Designing a minibinder against a Bacteroidota isomerase

A phenylalanine at the end of a helix, with lysines close by, is the landmark of this site on 1-(5-phosphoribosyl)-5-[(5-phosphoribosylamino)methylideneamino] imidazole-4-carboxamide isomerase from Bacteroidota. The binder is a helical protein of 76 residues. Every structure here is a prediction, and each verdict on binding comes from scoring those predicted interfaces, not from measurement.

Target sequence: MQIIAAIDLIDGKCVRLIQGDYKRKKIYNKDPLDVAFLLEDHGISRLHLVDLDGAKKGKVIHWKVLEKIAKFTHLIIDFGGGIHTDEDVRIVFENGGCMATVGSIAVKDPFLFKKWIHIYGSEKILLGVDVRDNKIAVNGWTKLYEIPFWDFLKEKKSHGVRKIFCTDIYKDGNLSGPSFSLYEEILKRFPDIEFIASGGVRNIEDLKKLDDLGCHGVIIGKAIYENKISLSELRDWKEDK

Starting binder sequence: SVDFEAIARASRGLSIVDIIREMYQAAKAEYRAQRGGDDDDDDDDEDSEINDAAFDSVMDFIESDPELRERMRELR

That phenylalanine is the target's F72. Around it lie the target's nonpolar L33 and F37, acidic D31, D34 and D41, and basic K64, K68 and K71. The binder meets them mainly with helices 2 and 3, while helix 4 reaches the target loop holding T73 and H74. All mutations are in the binder, and each variant is made from and compared with the template, meaning the best design so far.

1. The binder's V58, in helix 3, rests against the target's F72. What happens on changing V to I at position 58? The mutation is predicted to be harmless, and the template stays as it is. I58 touches the same ring, while the binder's N51 loses touch with the target's D31. There seems to be room for a slightly larger nonpolar side chain, but no reward for it.

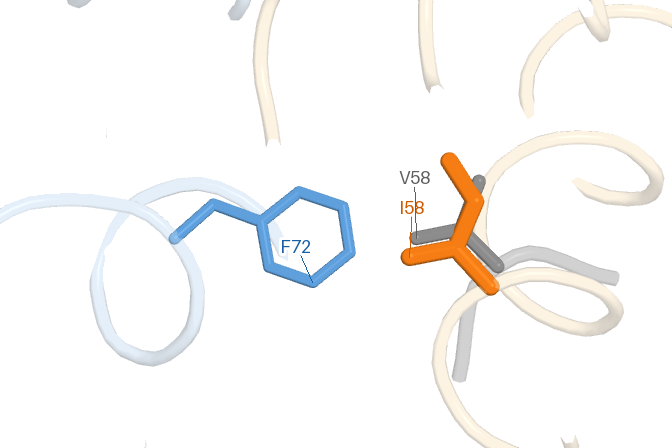
V to I at position 58 beside the target's F72, with the old side chain in gray, the new one in orange and target residues in blue. Each close-up shows one of several predicted models, with close polar atoms joined by dashes; the description keeps to bonds found in a majority of the models.

2. Also in helix 3, the binder's F55 lies against the target's K64, E67, K68, K71 and F72. How does F to N at position 55 fare? It ranks far lower, and the binder can no longer be placed reliably. A phenyl ring can cover both another ring and the hydrocarbon stems of charged side chains. Small, polar asparagine probably leaves much of that surface bare.

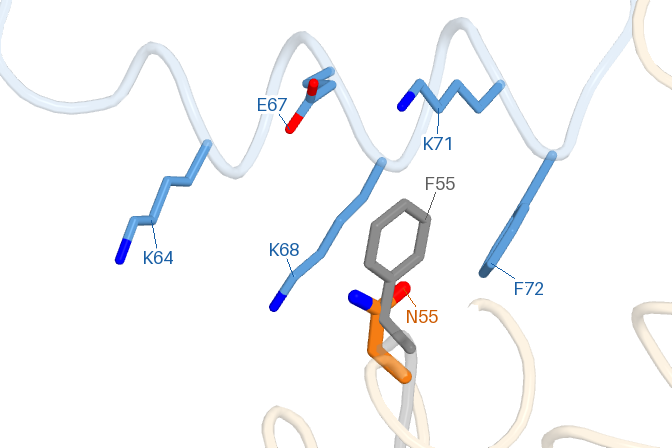
F to N at position 55, with the target's K64, E67, K68, K71 and F72.

3. From helix 2, the binder's I20 contacts the target's F72. What follows from I to E at position 20? The result is a large predicted loss. E20 still touches F72, but the binder's L75 comes away from the target's H74, and the binder's V17 now meets F72 and H74. The likely cost is pressing a carboxylate, which prefers water, against a nonpolar ring. Keeping a contact is not enough if its chemistry is unsuitable.

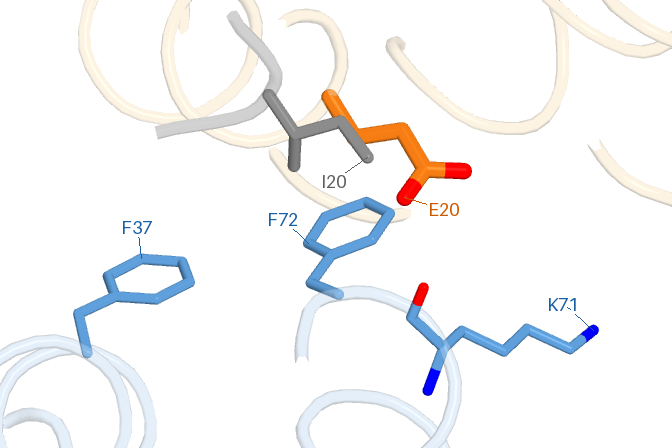
I to E at position 20, with the target's F37, K71 and F72.

4. The binder's V17, one turn earlier in helix 2, leans on the target's F37. Does A in place of V at position 17 alter the ranking? The variant ranks about level with the template and is not kept. A17 has no consistent partner on the target, although the binder's S48 gains a hydrogen bond to the backbone of the target's D11. Either valine contributes little here or small adjustments elsewhere make up for it.

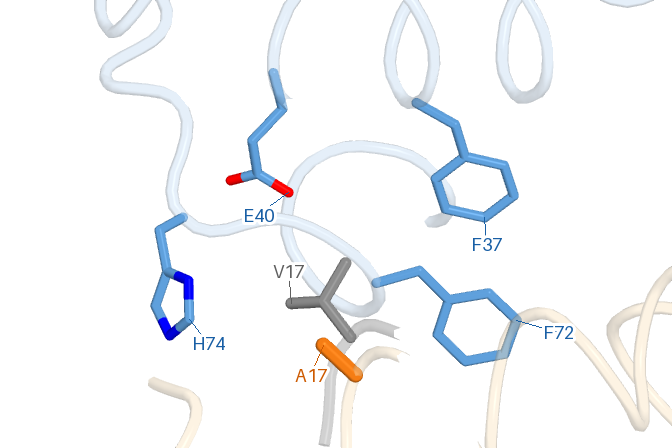
V to A at position 17, with the target's F37, E40, F72 and H74.

5. The binder's R21, in helix 2, lies along the target's F37 and forms a salt bridge with its D41. What does R to I at position 21 do? This variant is far inferior by the score. The binder settles in a different pose, with I21 against the target's D86. Arginine offers a long stem for the ring and a positive tip for the acid, and losing that combination plausibly unseats the original arrangement.

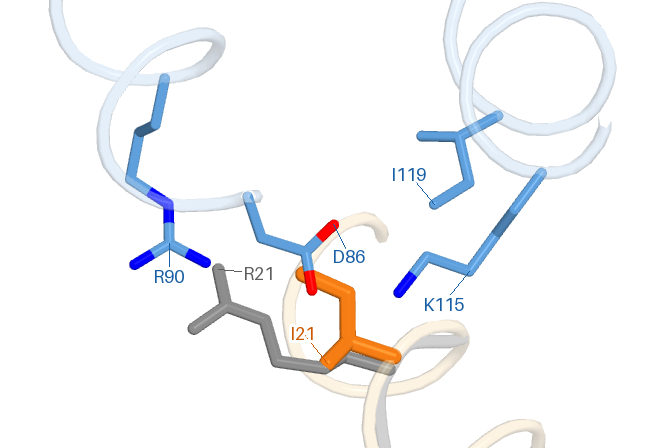
R to I at position 21, with the old binder overlaid on the new pose near the target's D86, R90, K115 and I119.

6. In helix 2, the binder's K28 pairs with the target's D31 and D34. In helix 4, its L75 touches the target's F72, T73 and H74, with a backbone hydrogen bond to H74. How does K to Y at position 28 fare together with L to K at position 75? The pair is predicted to be very harmful, and no dependable pose emerges. One mutation removes a charge suited to the aspartates, and the other brings a charge to a largely nonpolar contact. Either or both could be responsible.

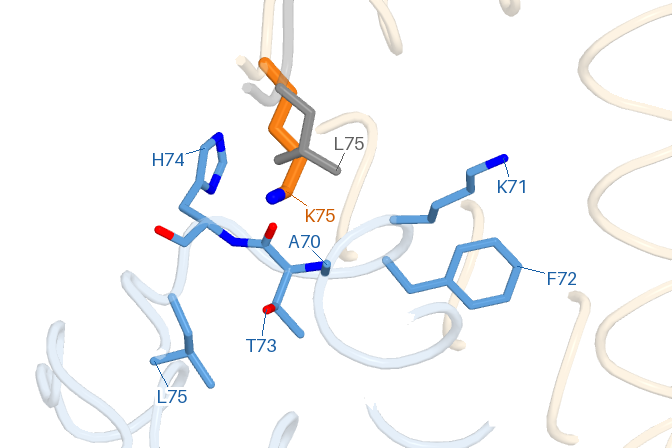
L to K at position 75, overlaid on the earlier pose, with target residues A70 to L75.

7. Besides R21 and its contacts with the target's F37 and D41, the binder has D56 in helix 3, salt-bridged to the target's K64. What comes of R to S at position 21 combined with D to K at position 56? A large predicted loss follows, with the binder's placement left uncertain. Serine is short and uncharged, and K56 would face a like charge. The earlier result at position 21 suggests that losing arginine could be enough, so the effect of K56 remains unknown.

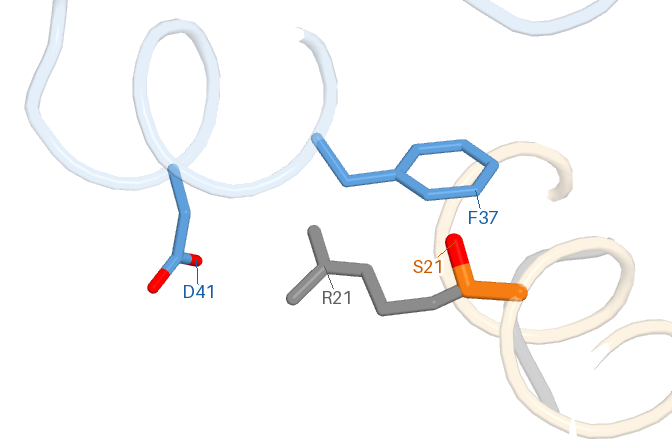
R to S at position 21, overlaid on the earlier pose, with the target's F37 and D41.

8. The binder's V58 again supplies its contact with the target's F72. What is the effect of V to G at position 58? The variant ranks far below the template and has no well-defined pose. Glycine offers no side chain for packing and tends to destabilize helices. Since isoleucine is tolerated, the position probably needs some nonpolar bulk, whether for the interface or for the binder's own fold.

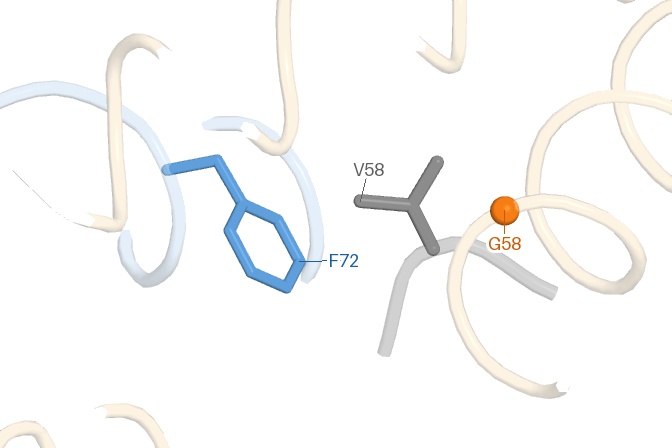
V to G at position 58, with the target's F72.

9. Next along helix 3, the binder's M59 lies against the target's K71 and F72. How does M to E at position 59 turn out? It is predicted to be very harmful, and the model finds no convincing placement. Glutamate could in principle pair with K71, but it would also sit beside F72. As at position 20, nonpolar cover for the ring appears to matter more.

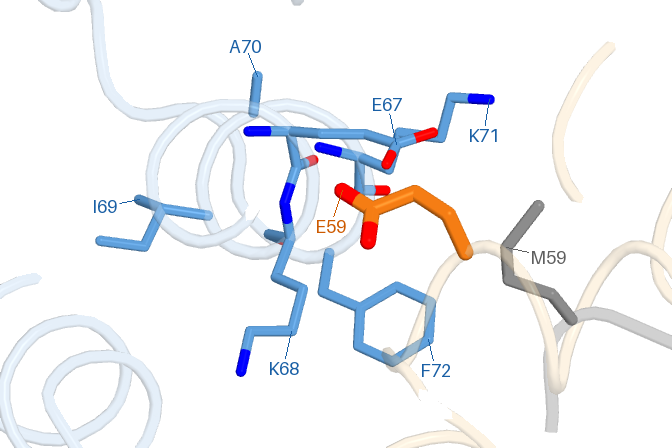
M to E at position 59, overlaid on the earlier pose, with target residues E67 to F72.

10. The binder's M72, in helix 4, only grazes the target's K71. What happens with M to Y at position 72? The mutation is a predicted gain, and this variant becomes the template. Y72 rests on K71 and forms a hydrogen bond to its backbone. A ring bearing a hydroxyl can do both jobs, which probably turns a marginal contact into a useful one.

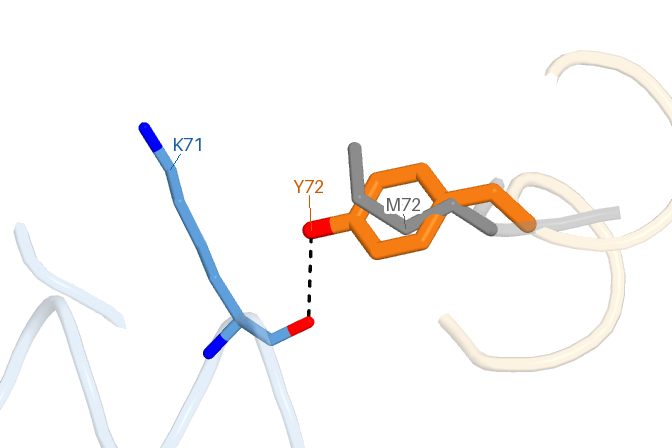
M to Y at binder position 72, with the target's K71.

11. The binder's D47, in helix 3, makes a salt bridge with the target's K30. What does D to E at position 47 bring? It is about equal by the score, so the template keeps its aspartate. E47 touches K30 without forming the salt bridge. This particular charge pair seems to count for little, perhaps because it is exposed to water.

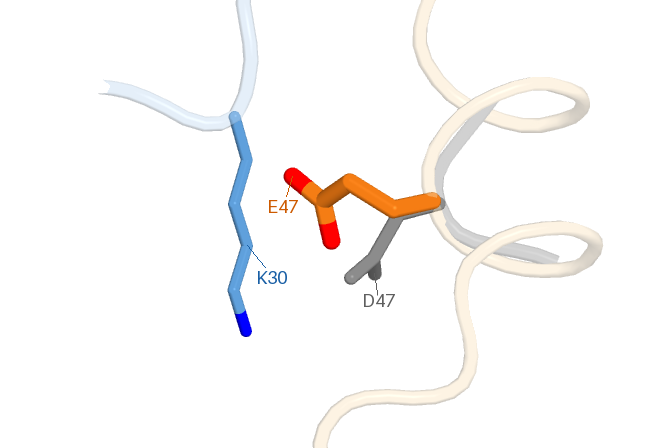
D to E at position 47, with the target's K30.

12. In the template, the binder's I20 touches the target's F72, and its L75 touches F72, T73 and H74. How do I to F at position 20 and L to W at position 75 fare together? The variant ranks higher, and both mutations pass into the template. F20 reaches the target's L33 and F37 as well as F72, while W75 adds K71 and has a backbone hydrogen bond to H74. The pose shifts, drawing the binder's Y24 off F37 and its V58 off F72. The larger rings likely cover the nonpolar patch more fully, though neither can be credited alone.

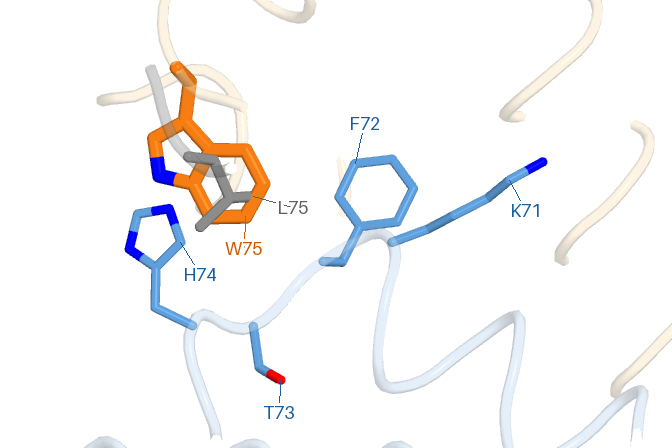
L to W at position 75, with the target's K71, F72, T73 and H74.

13. The binder's R21 still engages the target's F37 and D41, and W75 spans target residues K71 to H74. What results from R to A at position 21 with W to M at position 75? Together they are far inferior by the score. A21 makes no lasting contact, and M75 keeps only F72 and H74, without the hydrogen bond. The blame cannot be divided, but the result fits the other losses seen when R21 is replaced.

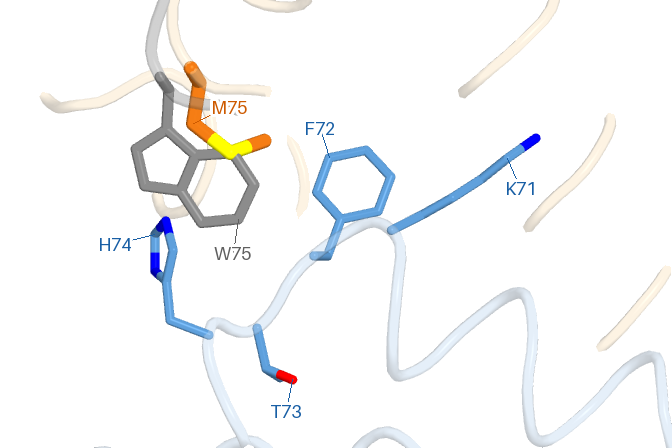
W to M at position 75, with the target's K71, F72, T73 and H74.

14. In helix 3, the binder's D45 sits near the target's D11, which is also negative. What is the outcome of D to E at position 45? The mutation is predicted to be neutral and is not carried forward. E45 is clear of D11 and just brushes the target's K13. The apparent repulsion probably costs little at this edge of the site.

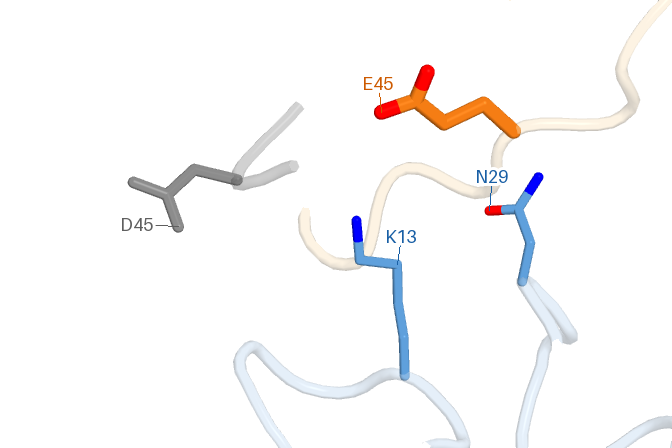
D to E at position 45, with the old binder overlaid on the new pose near the target's K13 and N29.

15. Also in helix 3, the binder's S48 lightly touches the target's D11 and G12, while D60 has no regular partner on the target. How does S to N at position 48 fare with D to A at position 60? The pair ranks about the same as the template, which is retained. N48 forms a hydrogen bond to the backbone of D11, A60 stays out of contact, and the binder's D45 is no longer close to D11. These contacts look favorable, so they do not by themselves explain the unchanged ranking.

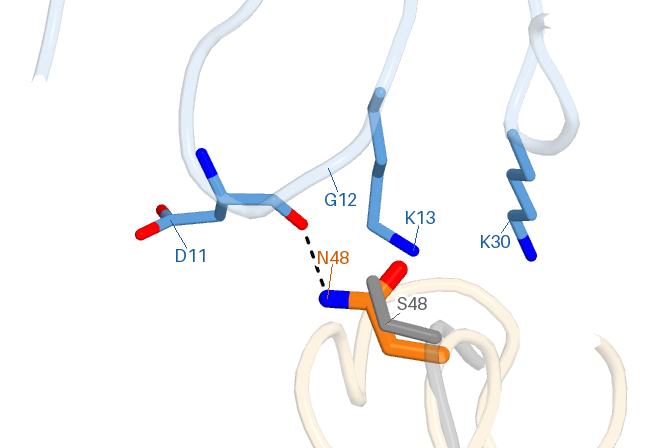
S to N at position 48, with the target's D11, G12, K13 and K30.

The best design overall is variant 12, which carries I to F at position 20, M to Y at position 72 and L to W at position 75. It ranks higher than the starting binder, and its interface is predicted with confidence.

Final binder sequence: SVDFEAIARASRGLSIVDIFREMYQAAKAEYRAQRGGDDDDDDDDEDSEINDAAFDSVMDFIESDPELRERYREWR

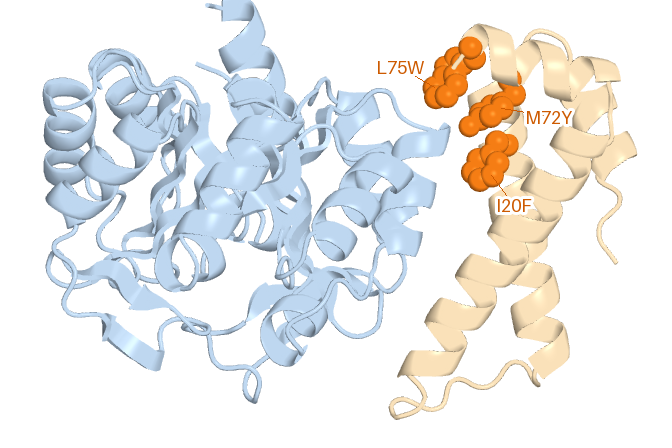
The final complex, with the target in pale blue, the binder in pale orange and the side chains that differ from the start as orange spheres.

The predictions favor a binder that surrounds the target's F72 with nonpolar side chains. That means an aromatic ring at binder position 55, methionine at 59, and large rings at 20 and 75, the last two supported only as a pair. Tyrosine at 72 adds packing and a backbone hydrogen bond at the target's K71, and position 58 is suited by valine or isoleucine.

Beside this patch, the predictions favor arginine at binder position 21, spanning the target's F37 and D41. The binder's Y24, Q25 and K28 supply polar partners for the target's D31 and D34, and its D52 and D56 pair with the target's K68 and K64, though none of these is tested alone. The mutations tried at positions 17, 45, 47, 48 and 60 make little predicted difference. The changes to avoid are acids against F72, a small polar residue at 55, glycine at 58 and the loss of arginine at 21.